# Mutating a nanobody against an ABM domain protein from Nocardioides

A binder at this site has to deal with several kinds of chemistry at once. The target, an ABM domain-containing protein from Nocardioides, offers helices and strands bearing aliphatic and aromatic side chains, alongside loops carrying prolines and charges of both signs. The problem is to cover nonpolar surface without stranding a polar group away from water.

Target sequence: MSRVVVRYRVRPECAEENLRLVRAVFAELAEIRPDGFAYQSAVLDDGVTFVHQVDGDSTVLRELPAFQRFAWTVGERCEDPPVQSAAHVVGAYDGRTS

Starting nanobody (VHH, 116 residues): EVKLVESGGGLVQPGGSLRLSCAASGSGSRFFPMGWYRQTPGKQRDLVADIRVFDYELYGDSVKGRFTISRDNTKNTVYLQMNSLKPEDTAVYYCYGRRKSKLEYWGQGTQVTVSS

Predicted complex (target, then binder):
């Protein structure tokens, strides 16, 4: 099953706001605990580049108020448009937990 | 230069179907969101459907279950399949896309008329 990867860079003055909006999405997910997908977001060491990965059926994200607030405005925080790619897993290894 | 070019509008009887196409010329970069609005005379443009970040589809309440948006990423093209058309669907349909903060692109519009 393919994964969706979204990468973008926010202007430095927008980084704190973008983090706040993304954290609100994950706070809602923690309350609702929907099934059917995995989702993570990371900011790179530069503090302004975000990478989101979604795997599975993420239809529920469309209905979350926090996700709508994040997704409707993210383009305004970016100089260049976000890059969204389908990706296919070619391997996985997790030796940290079992 | 980036342009949005619509096609597929026309006159159809109630209960009929139309398929609109919108092709983005130019860059291979994707728009977020990209989709369709419609406008009747004297009113503001209303969202019909769009595809957003993570390829999520949003629909206006009056078209849910009747219209389907899709995207062909290899052609930078979005489609709107309109089924079970009603007279209140009569409007000018505009393709819409955004590439950067406040860089909005609109097509010229294509007329859809639903009447007997």
């Amino acid at each position: 099953m393919s994964r969706v990867v979204v990468r973008y860079r926010v202007r430095p003055e927008c980084a704190e706001e973008n983090l706040r909006l993304v954290r609100a999405v994950f706070a809602e997910l923690a309350e609702i605990r929907p099934d059917g997908f995995a989702y993570q977001s990371a900011v790179l060491d530069d503090g302004v580049t975000f990478v989101h990965q979604v795997d599975g059926d993420s239809t529920v994200l469309r209905e979350l108020p926090a996700f709508q607030r994040f997704a409707w405005t993210v383009g305004e925080r970016c100089e260049d448009p976000p890059v969204q790619s389908a990706a296919h897993v070619v391997g996985a290894y997790d030796g940290r937990t079992s | 230069e980036v342009k949005l070019v619509e096609s597929g509008g026309g006159l159809v009887q109630p209960g009929g179907s139309l398929r609109l196409s919108c092709a983005a010329s130019g860059s291979g970069s994707r728009f977020f969101p990209m989709g369709w609005y419609r406008q009747t005379p004297g009113k503001q443009r209303d969202l019909v459907a769009d595809i957003r970040v993570f390829d999520y589809e949003l629909y206006g309440d009056s078209v849910k279950g009747r219209f389907t948006i899709s995207r062909d990423n290899t052609k930078n093209t979005v489609y709107l399949q309109m089924n079970s058309l009603k007279p209140e669907d009569t409007a000018v349909y505009y393709c819409y896309g955004r590439r950067k903060s406040k860089l909005e692109y609109w097509g010229q519009g294509t007329q859809v008329t639903v009447s007997s």

All structures and binding outcomes here come from computation, and none has been measured. Numbering runs sequentially along each chain and follows no antibody scheme. Each mutant is made from, and compared with, the working design, meaning the best so far. At first this is the starting nanobody, which the model cannot place on the target with confidence.

## S101R

S101R, in CDR3, scores above the starting nanobody and becomes the working design. There is now a credible pose, in which the arginine lies against target E79 and forms a salt bridge with it, while their backbones share a hydrogen bond. It also touches target R11, despite the like charge. The long side chain may help anchor CDR3, but with no reliable earlier pose, the gain cannot be traced to one contact.

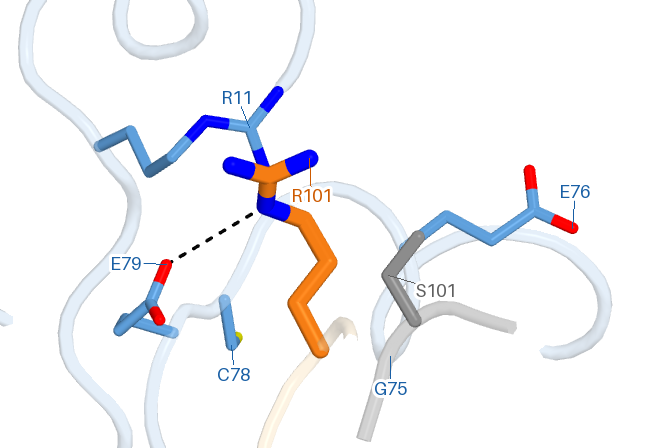
Binder S101R near target R11, E76 and E79, with the old side chain gray, the new one orange and target residues blue. Each close-up shows one of several predicted models, with close polar atoms joined by dashes; some don't hold up in repeat predictions, and the text doesn't count them.

## F54K

With F54K in CDR2, the modelled interaction gets much weaker, and the mutation is dropped. The phenylalanine sits against target V4, V6, H52 and V54 on the strands and F67 on a helix, and its backbone hydrogen-bonds to target R62 and Q84. The lysine mutant has no dependable pose. The likely cause is the cost of burying a charge in a mostly nonpolar pocket.

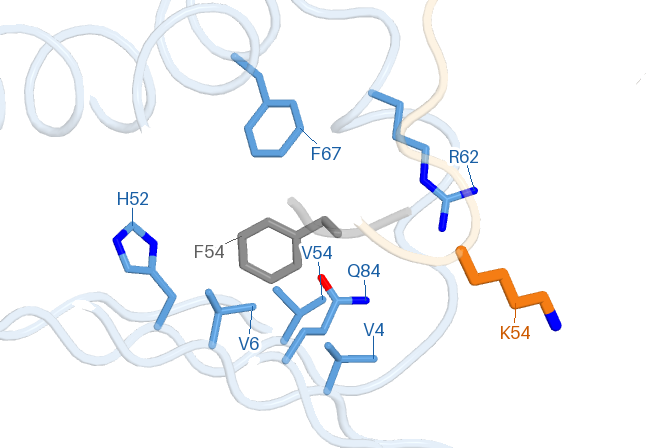
Binder F54K, overlaid on the working design's pose, among target V4, V6, H52, V54 and F67.

## Y56N

The CDR2 mutant Y56N scores level with the working design and is not kept. Tyrosine touches target R62, Q68 and W72, with a hydrogen bond to the last, whereas asparagine reaches only R62. Binder F54 picks up target F70 and loses its backbone bond to R62. The tyrosine's contacts appear dispensable at this stage.

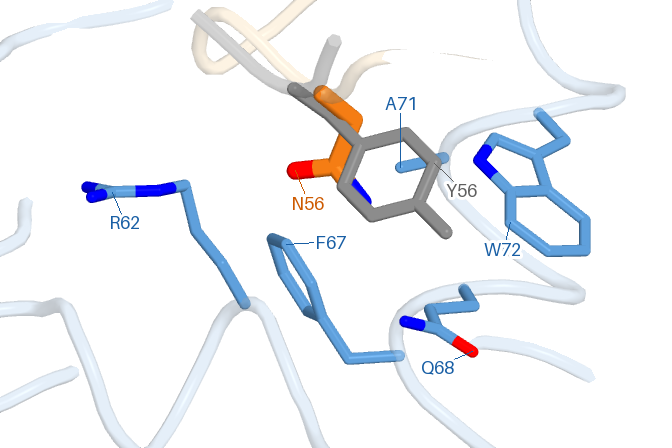
Binder Y56N beside target R62, Q68 and W72.

## L58K

L58K, also in CDR2, leaves the modelled interaction about as strong as before, so leucine stays. The leucine rests on target W72, while lysine finds no lasting partner. Binder V53 loses target A71 and V74, and binder F54 again trades its bond to R62 for contact with F70. Lysine is tolerated here, probably because its charge can stay in water.

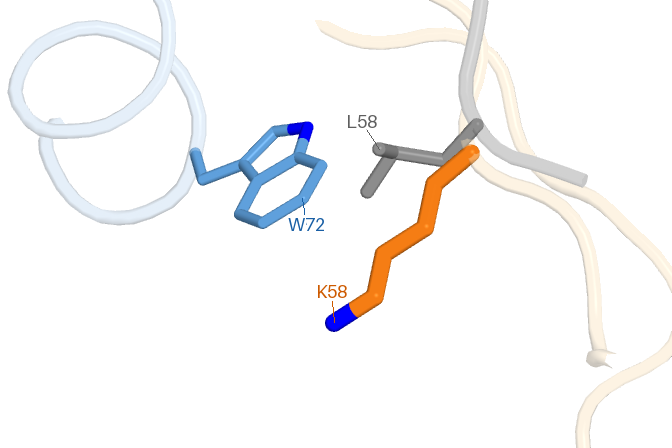
Binder L58K next to target W72.

## F32H and V53I

Together, F32H in CDR1 and V53I in CDR2 score above the working design, and both are carried forward. Histidine lies on target P81 and P82, as phenylalanine did. Isoleucine keeps valine's contacts with target V6, A71 and V74 and extends to Y8, F70 and P82, while binder F54 loses its backbone bond to R62. Fuller packing of the space between helix and strand is a plausible explanation, but neither mutation is tested alone, so the credit belongs to the pair.

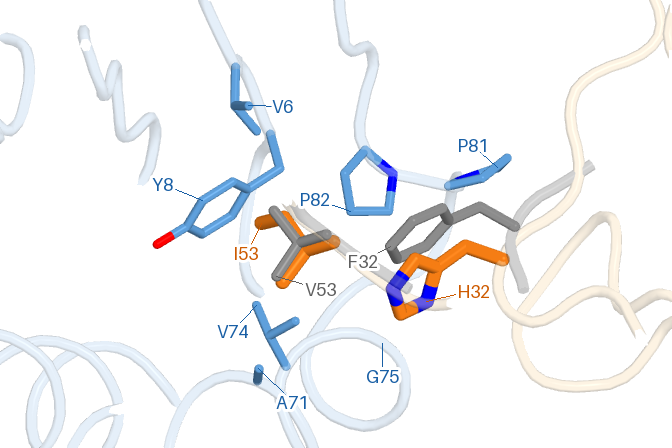
Binder F32H and V53I with target V6, Y8, A71, V74, P81 and P82.

## S29T

S29T in CDR1 makes no appreciable difference to the score and is set aside. Neither serine nor threonine keeps hold of the target, so the added methyl group has nothing there to cover.

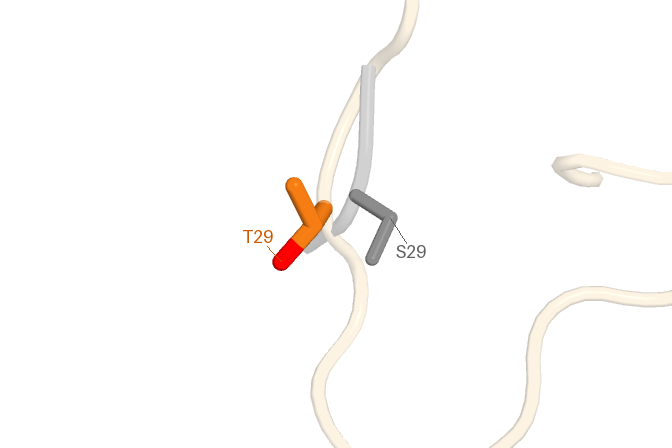
Binder S29T, with no target residue close enough to draw.

## R101E

Reversing a CDR3 charge with R101E leaves the modelled interaction essentially unchanged, and arginine is retained. The arginine's packing, salt bridge and backbone bond with target E79 all go, and glutamate pairs with target R11 instead. With opposite charges adjacent on the target, one ion pair may be standing in for another.

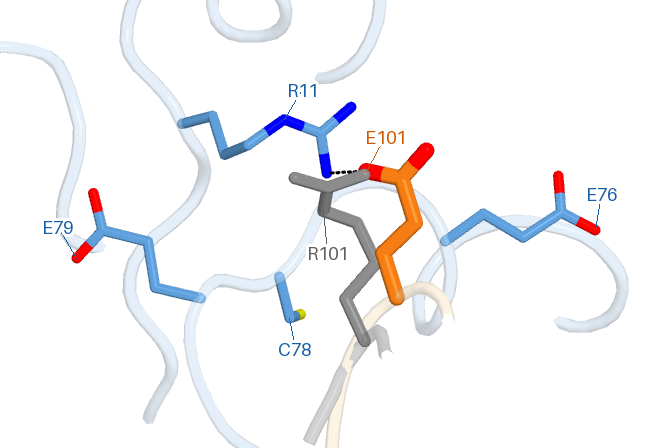
Binder R101E near target R11 and E79.

## R52S

R52S in CDR2 scores below the working design and is discarded. Arginine lies against target W72 and hydrogen-bonds to its backbone, while serine only grazes target A71. The short side chain presumably cannot reach far enough to replace that hold on the helix.

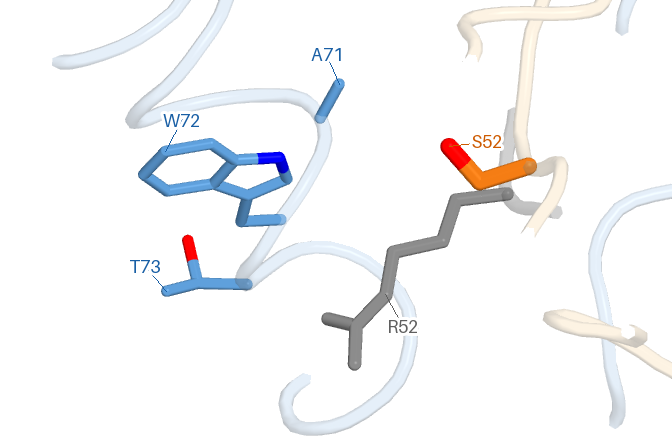
Binder R52S beside target A71, W72 and T73.

## F54L

The modelled interaction gets stronger with F54L, which joins the working design. Leucine keeps the contacts with target V6, V54 and F67 and the backbone bond to Q84, but gives up V4 and H52. Binder Y56 now reaches target F67 too. Taken with the lysine result, this suggests that the pocket prefers a nonpolar occupant, and that a smaller, branched one may settle in more comfortably than a rigid ring.

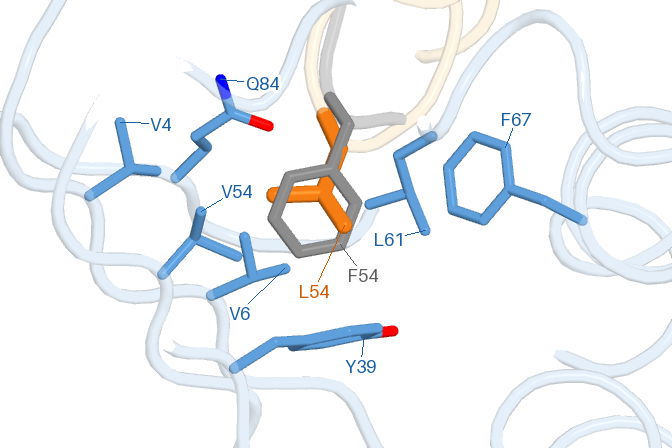
Binder F54L among target V4, V6, Y39, V54, F67 and Q84.

## S29T with L54 in place

On this background, S29T scores on a par with the working design and is not adopted. As before, neither side chain at this CDR1 position has a steady partner on the target.

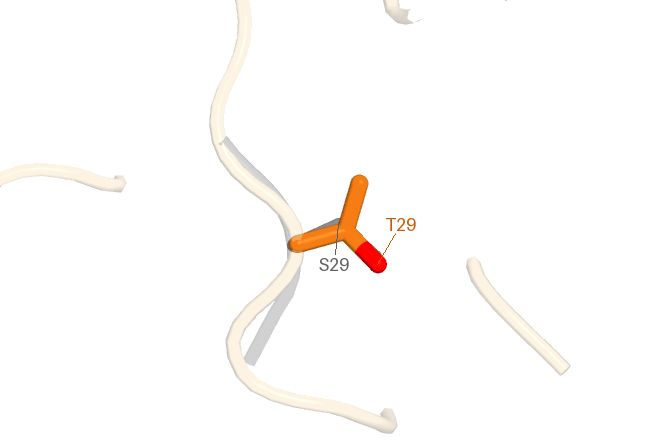
Binder S29T, with no target residue within drawing range.

## S29T and R30N

Combining S29T with R30N in CDR1 brings no clear change in the modelled interaction, and neither is kept. Threonine still has no lasting target contact. Binder R30 touches target V83, whereas asparagine rests on P81 and hydrogen-bonds to the backbone of P81 and P82. Elsewhere, the backbone of binder D55 gains a bond to target R62, while binder R52 and L58 stop packing against W72. The gains and losses may simply cancel.

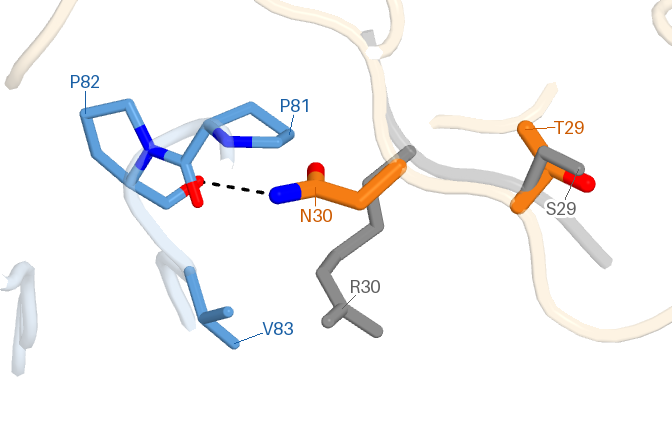
Binder S29T and R30N, with target P81, P82 and V83.

## K100Y

K100Y in CDR3 makes the modelled interaction weaker, so lysine remains. The lysine's salt bridge to target D80 gives way to simple packing by tyrosine, and neighbouring binder R101 loses its whole attachment to target E79. A new hydrogen bond from binder R30 to the target P81 backbone and a salt bridge from binder E57 to target R62 do not make up the difference. The bulky ring may disturb how CDR3 meets this acidic loop.

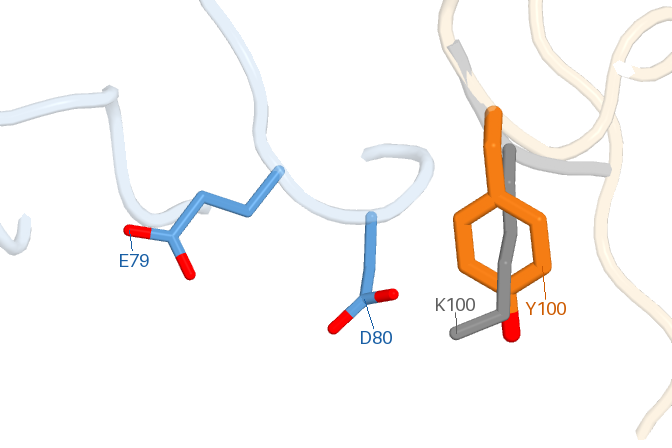
Binder K100Y near target E79 and D80.

## R101E with L54 in place

This time R101E scores below the working design, and arginine again stays. The exchange is the same as before, with the contacts to target E79 replaced by a salt bridge to R11, although binder R30 also gains a bond to the target P81 backbone. The contacts do not explain why the outcome differs. Across the two backgrounds, glutamate at best matches arginine.

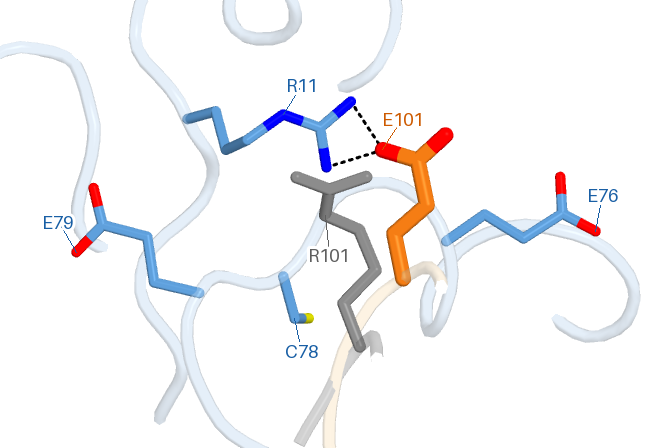
Binder R101E with target R11, E76, C78 and E79.

## K100S and E104T

The CDR3 double mutant K100S and E104T ties with the working design and is not carried forward. Serine gives up the salt bridge to target D80 and only brushes E79 and D80. Binder position 104 has no steady target contact with either side chain. Unless E104T hides a cost, the bridge is dispensable, which points to tyrosine's bulk as the likelier trouble in K100Y.

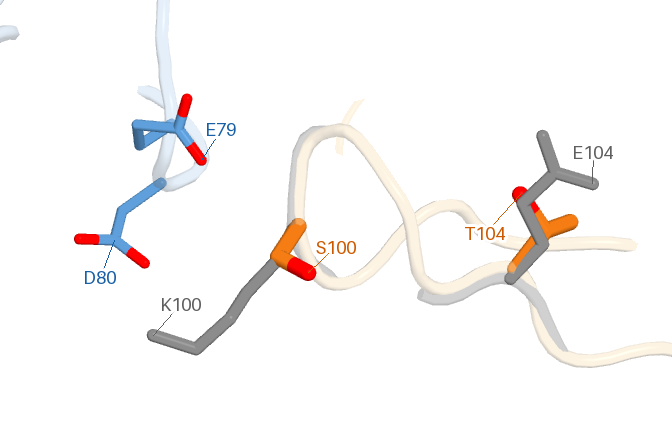
Binder K100S and E104T, with target E79 and D80.

## Y56R

With Y56R in CDR2, the modelled interaction gets weaker, and tyrosine is kept. Both side chains touch target R62, Q68 and A71, but arginine loses F67 and adds a hydrogen bond to the R62 backbone. Binder R101 also gains contact with target E76. Since neutral asparagine was tolerated on an earlier background, a positive charge beside target R62 may be the problem, perhaps along with the lost aromatic contact.

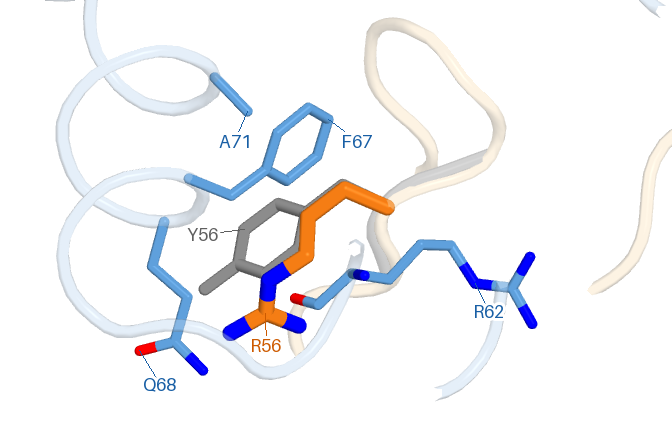
Binder Y56R beside target R62, F67, Q68 and A71.

## L58S

L58S in CDR2 scores about even with the working design and is left out. Serine still touches target W72, while target R62 gains a hydrogen bond from the backbone of binder D55 and a salt bridge from binder E57. As with lysine, removing the leucine seems to cost little.

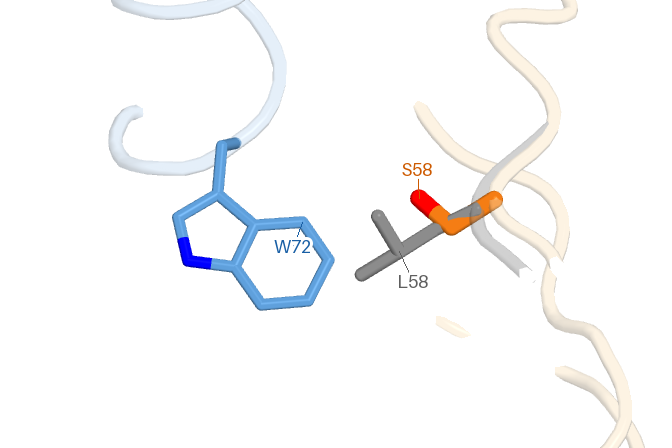
Binder L58S next to target W72.

## L58Y

L58Y makes the modelled interaction stronger and enters the working design. Tyrosine rests on target W72 as leucine did, and binder framework residue L47 now meets that tryptophan too. A broad aromatic ring may enclose the indole better than leucine, lysine or serine can.

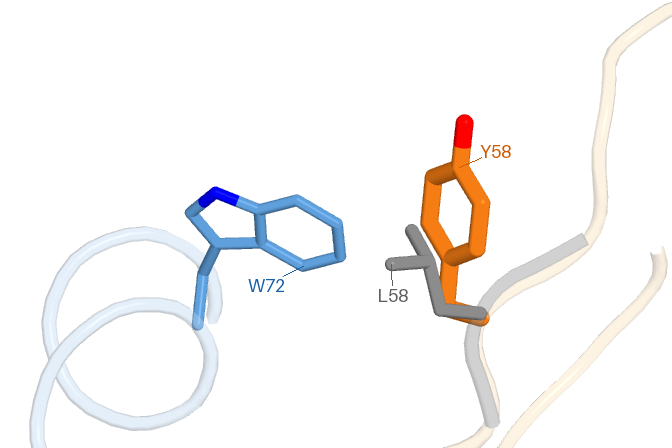
Binder L58Y next to target W72.

## The resulting design

The best design overall carries F32H, V53I, F54L, L58Y and S101R. It scores far above the starting nanobody, and its interface is predicted with confidence.

Final sequence: EVKLVESGGGLVQPGGSLRLSCAASGSGSRFHPMGWYRQTPGKQRDLVADIRILDYEYYGDSVKGRFTISRDNTKNTVYLQMNSLKPEDTAVYYCYGRRKRKLEYWGQGTQVTVSS

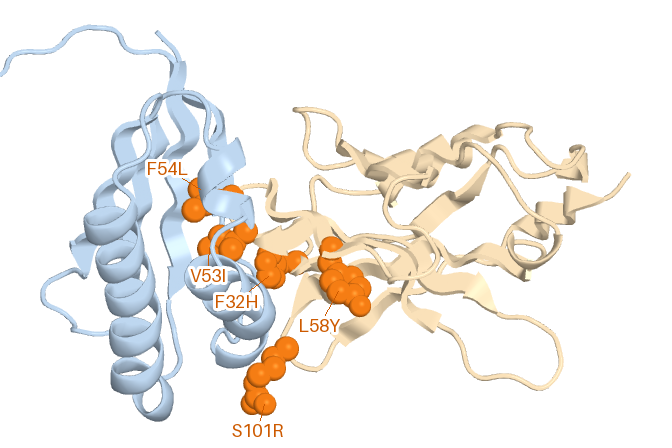
The whole final complex, with the target pale blue, the binder pale orange and side chains that differ from the start shown as orange spheres.

## What this target wants from a binder

The predictions favor a nonpolar core supplied by CDR2. Binder L54 sits against target V6, Y39, V54 and F67, and binder I53 covers V6, Y8, F70, A71, V74 and P82. Leucine is preferred to phenylalanine at 54, while the support for isoleucine at 53 is shared with binder H32, which lies on target P81 and P82. Around target W72, the model prefers an aromatic residue at binder 58 and the long, hydrogen-bonding arginine at 52.

At the target's acidic stretch, binder R98, K100 and R101 pair with E76, D80 and E79, respectively. Arginine is the best-supported choice at 101, the charge at 100 looks optional, and 98 is untested. The mutations tried at binder 29, 30 and 104 bring no predicted gain.

Above all, the predictions argue against a charged side chain such as lysine at binder 54. They also disfavor shortening 52 to serine, placing arginine at 56 beside target R62, putting a bulky ring at 100 and, less consistently, using glutamate at 101.